# Nanobody swaps against a Spirochaetales NADH dehydrogenase

The target was NADH dehydrogenase from Spirochaetales, possibly a single domain of it: MKKNRVKICMGTACYVMGSTQLLRLEEEIGPDLCDLVEVEGVRCLGYCEDSSRGRAPFVTVDDECIADATVETVLEALRRRREADDEGGAS

Starting nanobody, numbered sequentially rather than by an antibody scheme: QVQLQESGGGLVQPGGSLRLSCAASGDISSHLRDGWYRQSPGKQRELVATIDSDGDTYHVYSVKGRFTISRENAKNAWYLQMNSLKPEDTGVYYCHALSERLLLSWGQGTQVTVSS

Predicted complex (target, then binder):
Amino acid sequence: MKKNRVKICMGTACYVMGSTQLLRLEEEIGPDLCDLVEVEGVRCLGYCEDSSRGRAPFVTVDDECIADATVETVLEALRRRREADDEGGAS
Amino acid sequence: QVQLQESGGGLVQPGGSLRLSCAASGDISSHLRDGWYRQSPGKQRELVATIDSDGDTYHVYSVKGRFTISRENAKNAWYLQMNSLKPEDTGVYYCHALSERLLLSWGQGTQVTVSS
Repeated sequence: MKKNRVKICMGTACYVMGSTQLLRLEEEIGPDLCDLVEVEGVRCLGYCEDSSRGRAPFVTVDDECIADATVETVLEALRRRREADDEGGAS
Repeated sequence: QVQLQESGGGLVQPGGSLRLSCAASGDISSHLRDGWYRQSPGKQRELVATIDSDGDTYHVYSVKGRFTISRENAKNAWYLQMNSLKPEDTGVYYCHALSERLLLSWGQGTQVTVSS
């Protein structure tokens, strides 16, 4: 069984911009997905922080970078990836 | 869960100094970030200073140059050295930890009063 990995940037810029608000994500995922998704905090990710006009906070979902992240945009990315895994014969 | 306890608050005259301490019940070496917040009467709780696991620090503009956050992994503690205190610094100071697996912990708060 494949788990999606959510990494929330807890570097100084992201923290100051409110990355702790994204901790609600674990509550919003719900019981159906809690065993299929892993959420962790990481030190600064470094690769999407300045050039996209996207602002902190940054999150990755399986290496997809999300700037100006909200619980809603992260959940949407998770939904897309779960749907793709199911169509690819994920079990 | 990690429990946090503040100490070092009190009454002090303007221009004076205090050192706040936050003692954690567990090993802090795995914390992603530790910090201090404060709440003045009638205001929202606000960030004062924060320190990450690499020792990188951030202080809000209103305290920069006067306050210094530090962390001592061996003692499972972090500190806020407050110098040149002003009446505006009066409030309840809370320590805050973001530990492994994104657990948020708060202390009970310690009163700091800066008054003549």

All structures and outcomes here came from computation, and no affinity was measured.

## Trial 1: T50→I + Y58→M

In the binder's CDR2, T50 rested against target Y15, and Y58 against target T12 and V16. Under T50→I + Y58→M, predicted affinity moved downward from that of the starting design, which remained the running best. The variant could not be placed reliably. Losing a hydroxyl or the aromatic ring may have spoiled the fit against these helical target residues.

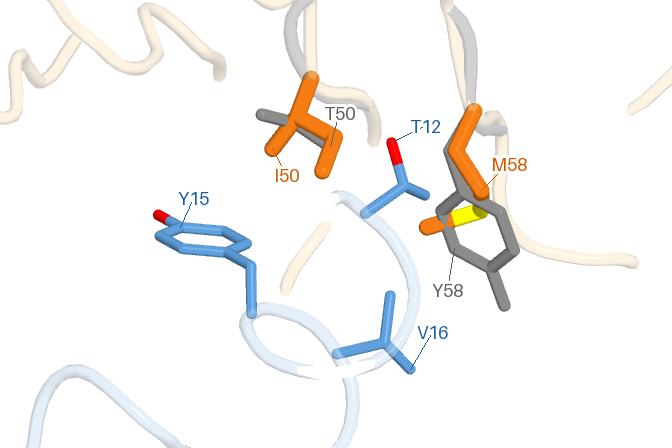
Y58→M + T50→I overlaid on the earlier pose, with old side chains gray, new ones orange, and target T12, Y15 and V16 blue. Dashes in these pictures mark polar contacts in a single prediction; the discussion ignores those that don't recur across predictions.

## Trial 2: D56→S + R101→H

Binder D56 in CDR2 hydrogen-bonded to target T12, while R101 in CDR3 had no stable partner. This variant's predicted binding was weaker than that of the running best. Its pose was uncertain, so the cause could not be traced to either swap.

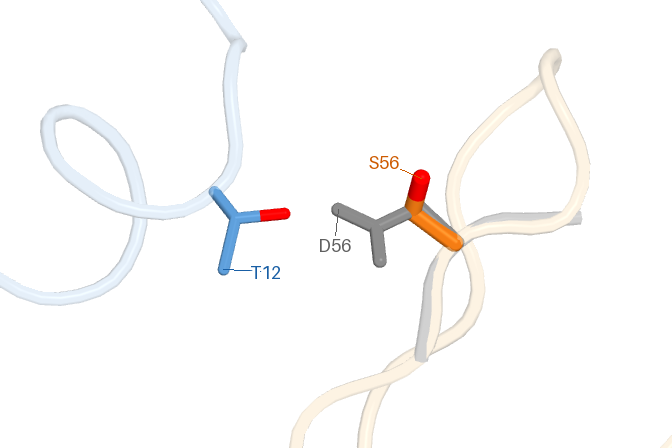
D56→S overlaid on the earlier pose, beside target T12.

## Trial 3: D54→E + L98→M

Binder D54 in CDR2 formed a salt bridge with target R43, and L98 in CDR3 lay against target M10. In the D54→E + L98→M variant, modelled recognition of the target was about equal to that of the running best, which was retained. No dependable pose emerged, though preserving the charge and the hydrophobic character may explain the tolerance.

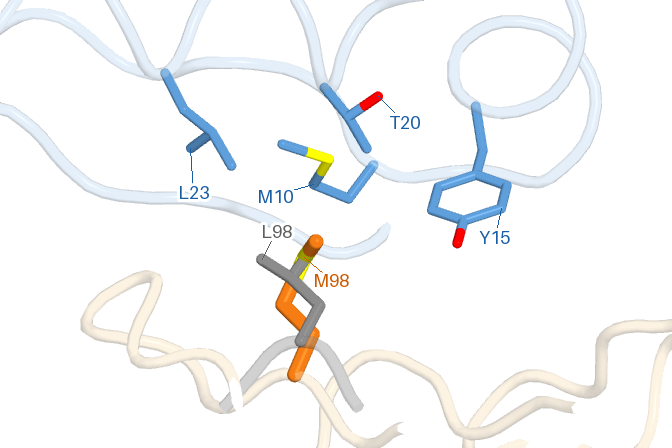
L98→M with target M10, Y15, T20 and L23.

## Trial 4: D54→E + R101→T

Binder D54, the partner of target R43, was lengthened again, and the unengaged R101 became threonine. With D54→E + R101→T, the modelled complex seemed about as tightly bound, and neither swap was kept. E54 touched target R43 without the salt bridge, suggesting that this particular pairing was dispensable.

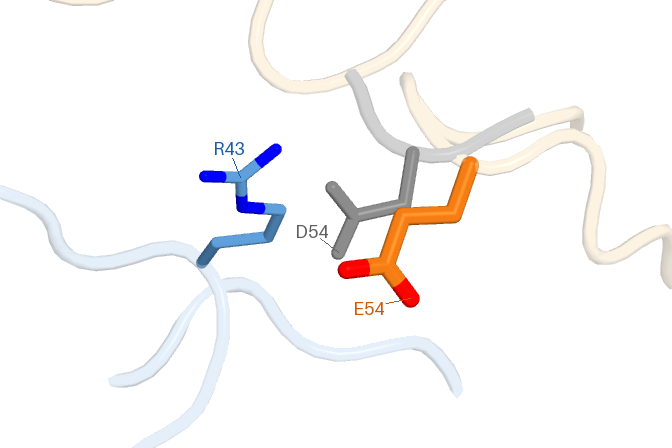
D54→E beside target R43.

## Trial 5: R33→Q + L104→Q

Binder R33 in CDR1 hydrogen-bonded to the target's M10 backbone and T12, and leaned on T12 and Y15. L104 in CDR3 touched target L23. As a variant of the running best, R33→Q + L104→Q was a stronger predicted binder and took its place.

Q33 kept the hydrogen bonds and the Y15 contact, while Q104 reached target T20 as well as L23. Binder D52 replaced D56 as a hydrogen-bond partner of target T12, and binder L98 gained contact with target Y15. A smaller, neutral residue at 33 may have let the loops settle better, although neither swap was tested alone.

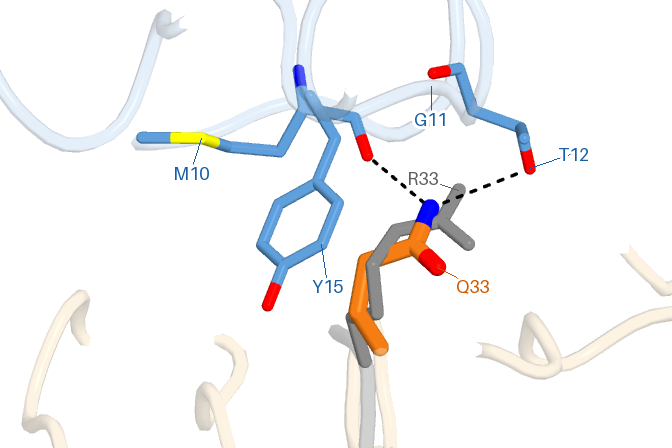
R33→Q with target M10, G11, T12 and Y15.

## Trial 6: T50→I + S53→Q

In CDR2, T50 sat against target Y15 and S53 hydrogen-bonded to target R43. With T50→I + S53→Q, the binder's predicted affinity fell, and the pair was dropped. The new contacts were unresolved. Both variants carrying I50 had now lost ground, hinting that a larger, nonpolar residue fitted poorly beside target Y15.

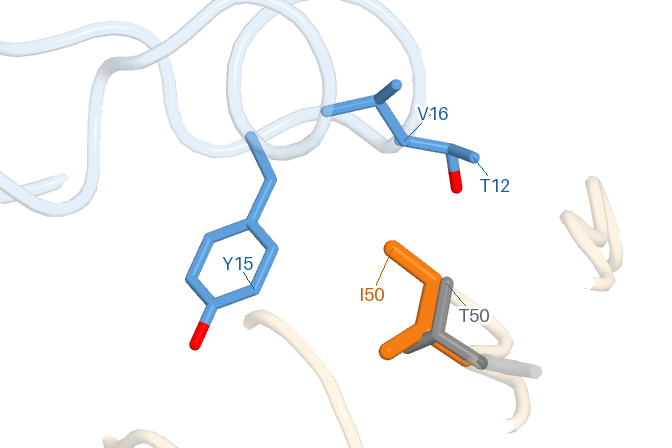
T50→I with target T12, Y15 and V16.

## Trial 7: Q33→N + D56→V + L98→I

Binder Q33 hydrogen-bonded to the target's M10 backbone and T12 and touched Y15. Binder D56 no longer had a regular partner, and L98 contacted target M10 and Y15. Under these three swaps, computed affinity moved upward, and all were carried forward.

N33 kept the M10 bond and Y15 contact but not the T12 bond, and I98 retained leucine's partners. V56 lay against target T12 and hydrogen-bonded to it through its own backbone. Binder D52 added a backbone bond to target T12 and contact with G11, while binder L32 reached target V42. A snugger fit around target T12 plausibly helped, but no single swap could be credited.

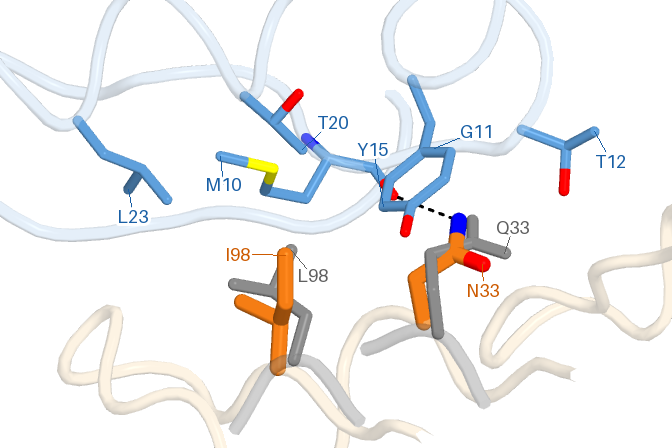
Q33→N + L98→I with target M10, T12, Y15 and L23.

## Trial 8: T50→D + D54→K + Q104→P

Binder T50 touched target Y15, D54 paired with target R43, and Q104 met target L23. This variant's predicted binding was far weaker than that of the running best, and it had no trustworthy pose. Each swap was suspect: aspartate put a charge beside an aromatic ring, lysine could repel arginine, and proline could distort CDR3.

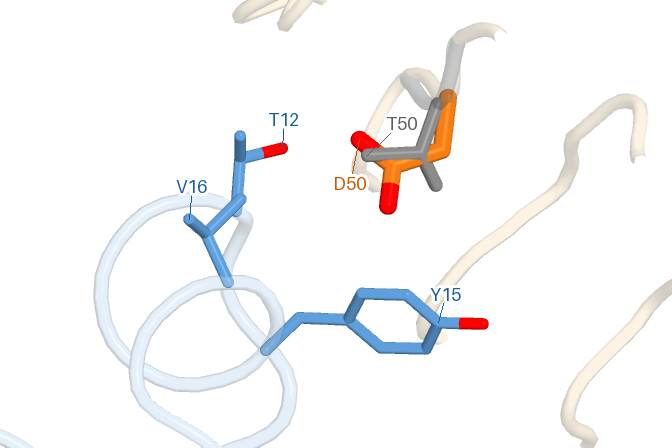
T50→D overlaid on the earlier pose, with target T12, Y15 and V16.

## Trial 9: L32→D + D52→Y

Binder L32 in CDR1 nestled against target M10, G41, V42 and R43. D52 in CDR2 touched target G11 and T12, hydrogen-bonding to the latter's backbone and side chain. In the L32→D + D52→Y variant, computed recognition was far poorer than in the running best. No clear binding mode was found. A charge in a largely nonpolar contact, a bulky ring in a close polar one, or both probably did the damage.

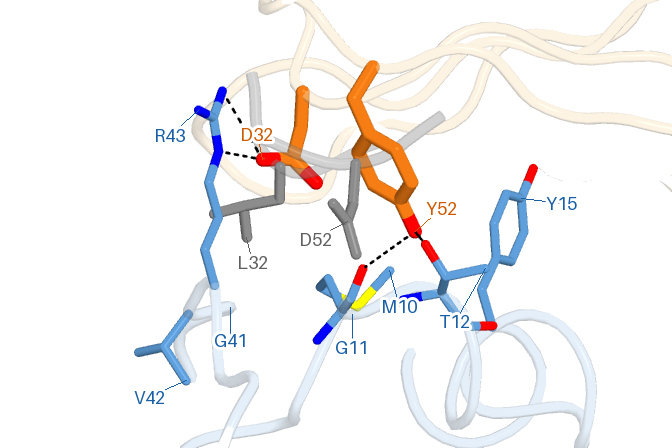
D52→Y + L32→D with target M10, G11, T12 and G41 to R43.

## Trial 10: D52→N + I98→V + L102→Y

Binder D52 held target T12. In CDR3, I98 touched target M10 and Y15, and L102 lay among target M10, L23, V39, E40 and G41. With these swaps, the modelled complex seemed much more loosely bound, and they were discarded. The geometry was uncertain. Tyrosine may have overfilled leucine's site, valine may have left a gap, or asparagine may have disturbed the bonds to target T12.

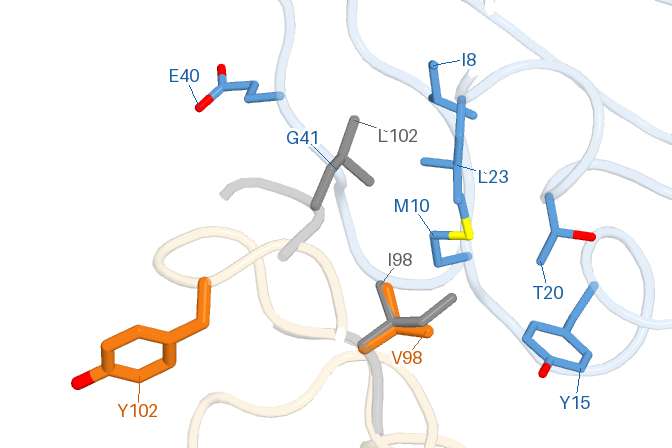
L102→Y + I98→V overlaid on the earlier pose, with target M10, Y15, L23, E40 and G41.

## Trial 11: S53→D + D54→Q

Binder S53 only grazed target R43, while D54 formed the salt bridge with it. As a variant of the running best, S53→D + D54→Q was predicted to be about equally effective and was not adopted. D53 took over the salt bridge, and Q54 hydrogen-bonded to the backbone of target C44. The flexible arginine apparently accepted an acid from either position.

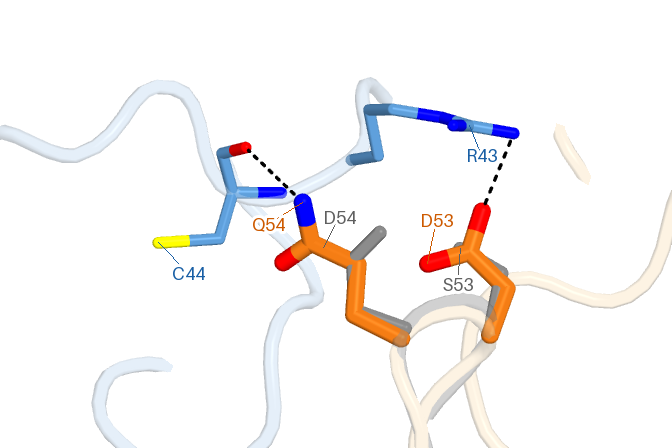
D54→Q + S53→D with target R43 and C44.

## Trial 12: L32→A + S53→Y

Binder L32 spanned target M10 and G41 to R43, whereas S53 just brushed target R43. With L32→A + S53→Y, expected affinity fell sharply, leaving the running best in place. The variant's placement was unreliable. Alanine probably gave up much of leucine's packing, though tyrosine might also have crowded target R43.

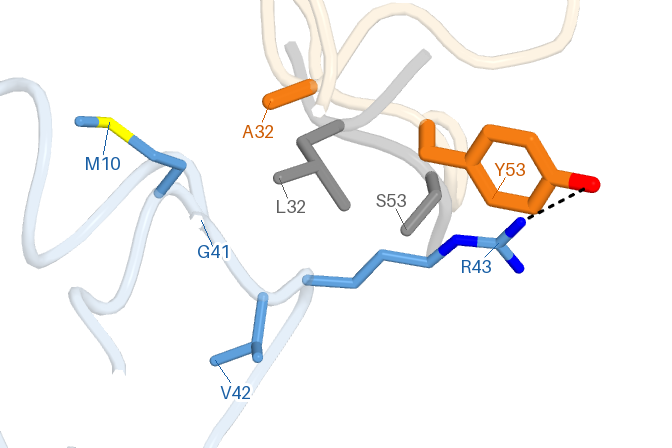
L32→A + S53→Y with target M10, G41, V42 and R43.

## Trial 13: D52→I + E100→Q

Binder D52 hydrogen-bonded to target T12, and E100 in CDR3 shared a backbone-to-backbone hydrogen bond with target G41. Under D52→I + E100→Q, predicted affinity moved steeply downward, and the pair was rejected. No contacts could be assigned with confidence. Glutamine could in principle keep a backbone bond, so the loss of the D52 carboxylate seemed the likelier cause.

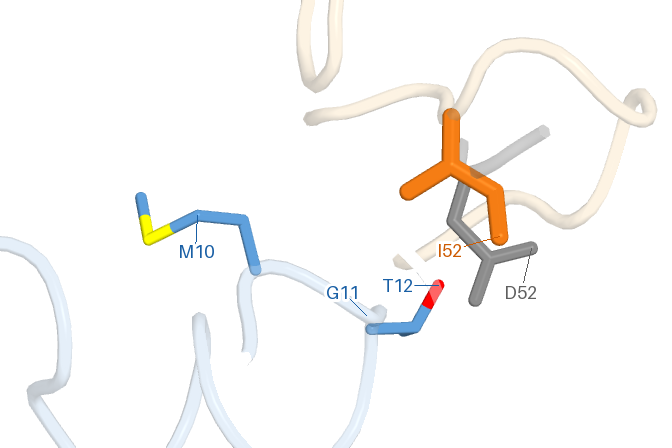
D52→I with target M10, G11 and T12.

## Trial 14: S30→R

Binder S30 in CDR1 had no lasting contact with the target. The S30→R variant's computed binding was on par with that of the running best, so serine stayed. Arginine found no partner either, and binder L32 lost its contact with target R43 at no evident cost.

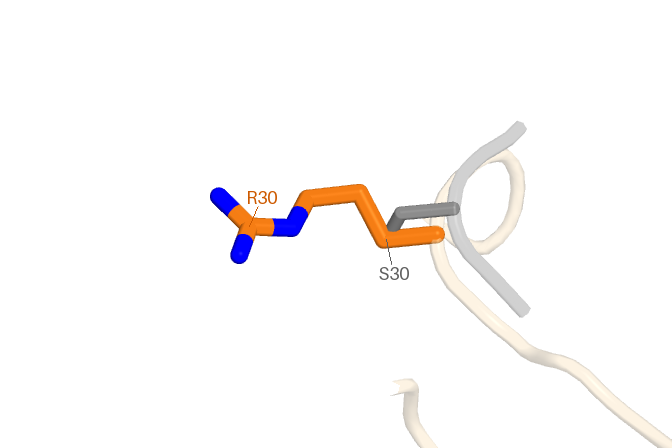
S30→R, with no target residue near enough to draw.

## Trial 15: S99→D

Binder S99 in CDR3 did not consistently touch the target. In the S99→D variant, predicted recognition was improved over the running best, and the swap was kept. D99 also stayed clear of the target, and binder framework residue L47 lost contact with target Y15. The contacts did not explain the gain.

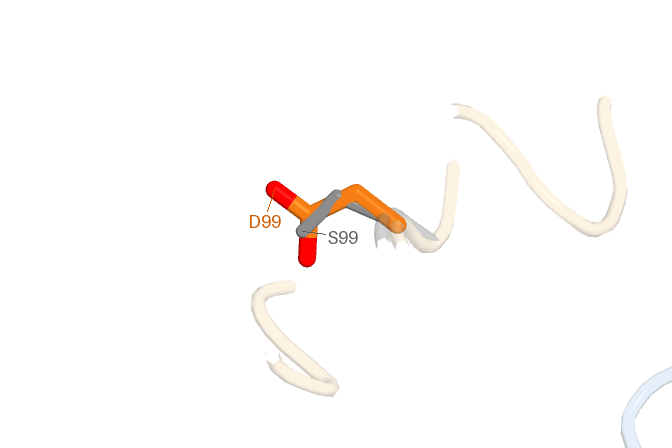
S99→D, with no target residue within drawing range.

## Trial 16: H31→L + D34→T

Neither H31 nor D34, both in the binder's CDR1, engaged the target steadily. With H31→L + D34→T, the modelled complex seemed more tightly bound, and this became the running best. The new residues made no persistent target contacts either. An indirect effect on loop shape was possible, but the cause remained unknown.

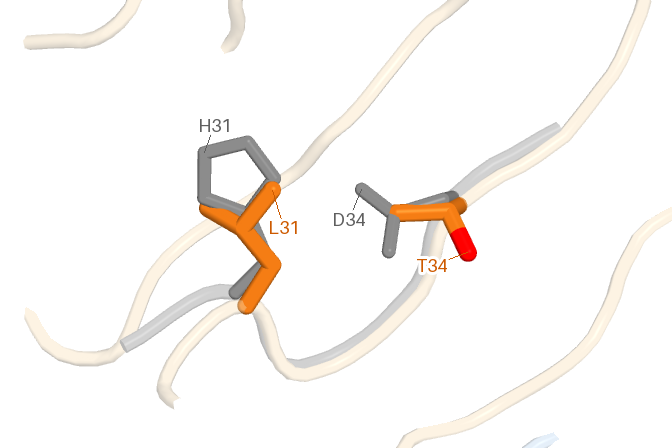
H31→L + D34→T, with no target residue close enough to show.

## Trial 17: L32→Y + D52→E + S53→Q

Binder L32 lay against target M10 and G41 to R43, D52 engaged target G11 and T12, and S53 skimmed target R43. As a variant of the running best, this triple swap was a far weaker predicted binder and was set aside. It yielded no convincing pose. All three side chains grew, so crowding was a plausible cause even with the negative charge preserved.

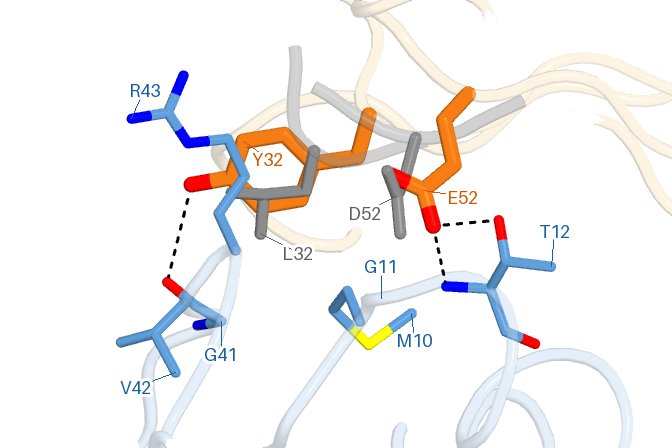
L32→Y + D52→E with target M10 to T12 and G41 to R43.

## The final design and what the target wanted

The overall best came from trial 16 and carried H31→L + R33→N + D34→T + D56→V + L98→I + S99→D + L104→Q. Its predicted binding was far better than the starting design's, and its interface was modelled with moderate confidence.

Final sequence: QVQLQESGGGLVQPGGSLRLSCAASGDISSLLNTGWYRQSPGKQRELVATIDSDGVTYHVYSVKGRFTISRENAKNAWYLQMNSLKPEDTGVYYCHAIDERLLQSWGQGTQVTVSS

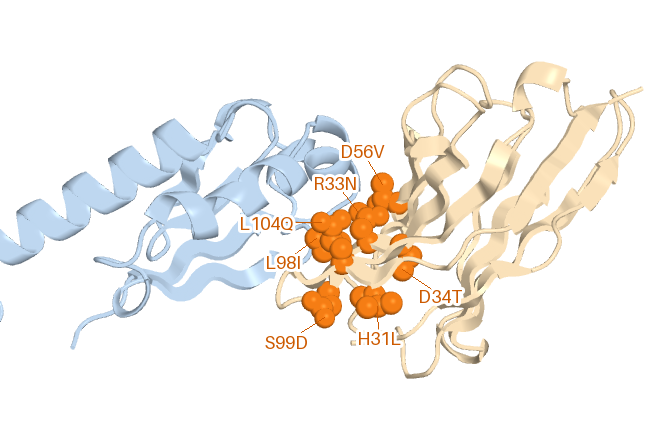
The whole final complex, with the target pale blue, the binder pale orange and side chains changed from the start as orange spheres.

The predictions favored compact residues around target T12: aspartate at binder position 52, valine at 56 and a neutral amide at 33. In the final model, N33 hydrogen-bonded to both target T12 and the M10 backbone. Around target M10 they favored medium-sized aliphatic side chains, namely binder L32, I98 and L102, with the binder's E100 backbone bonded to target G41 and Q104 against target L23.

Target Y15 was held by hydrogen bonds with binder Y37 and H96, neither of which was varied, and by contact with the small T50, while binder Y58 covered target V16. Target R43 accepted an acid at binder position 53 or 54. Outside the direct contacts, the predictions favored binder D99 and the L31 and T34 pair.

The changes to avoid were replacing binder L32 or D52, which always accompanied a large predicted loss, and replacing T50, which also accompanied a loss each time. Lysine at 54, tyrosine at 102 and proline at 104 were suspect too. All of these warnings rested on combined swaps, so the individual costs remained inferences.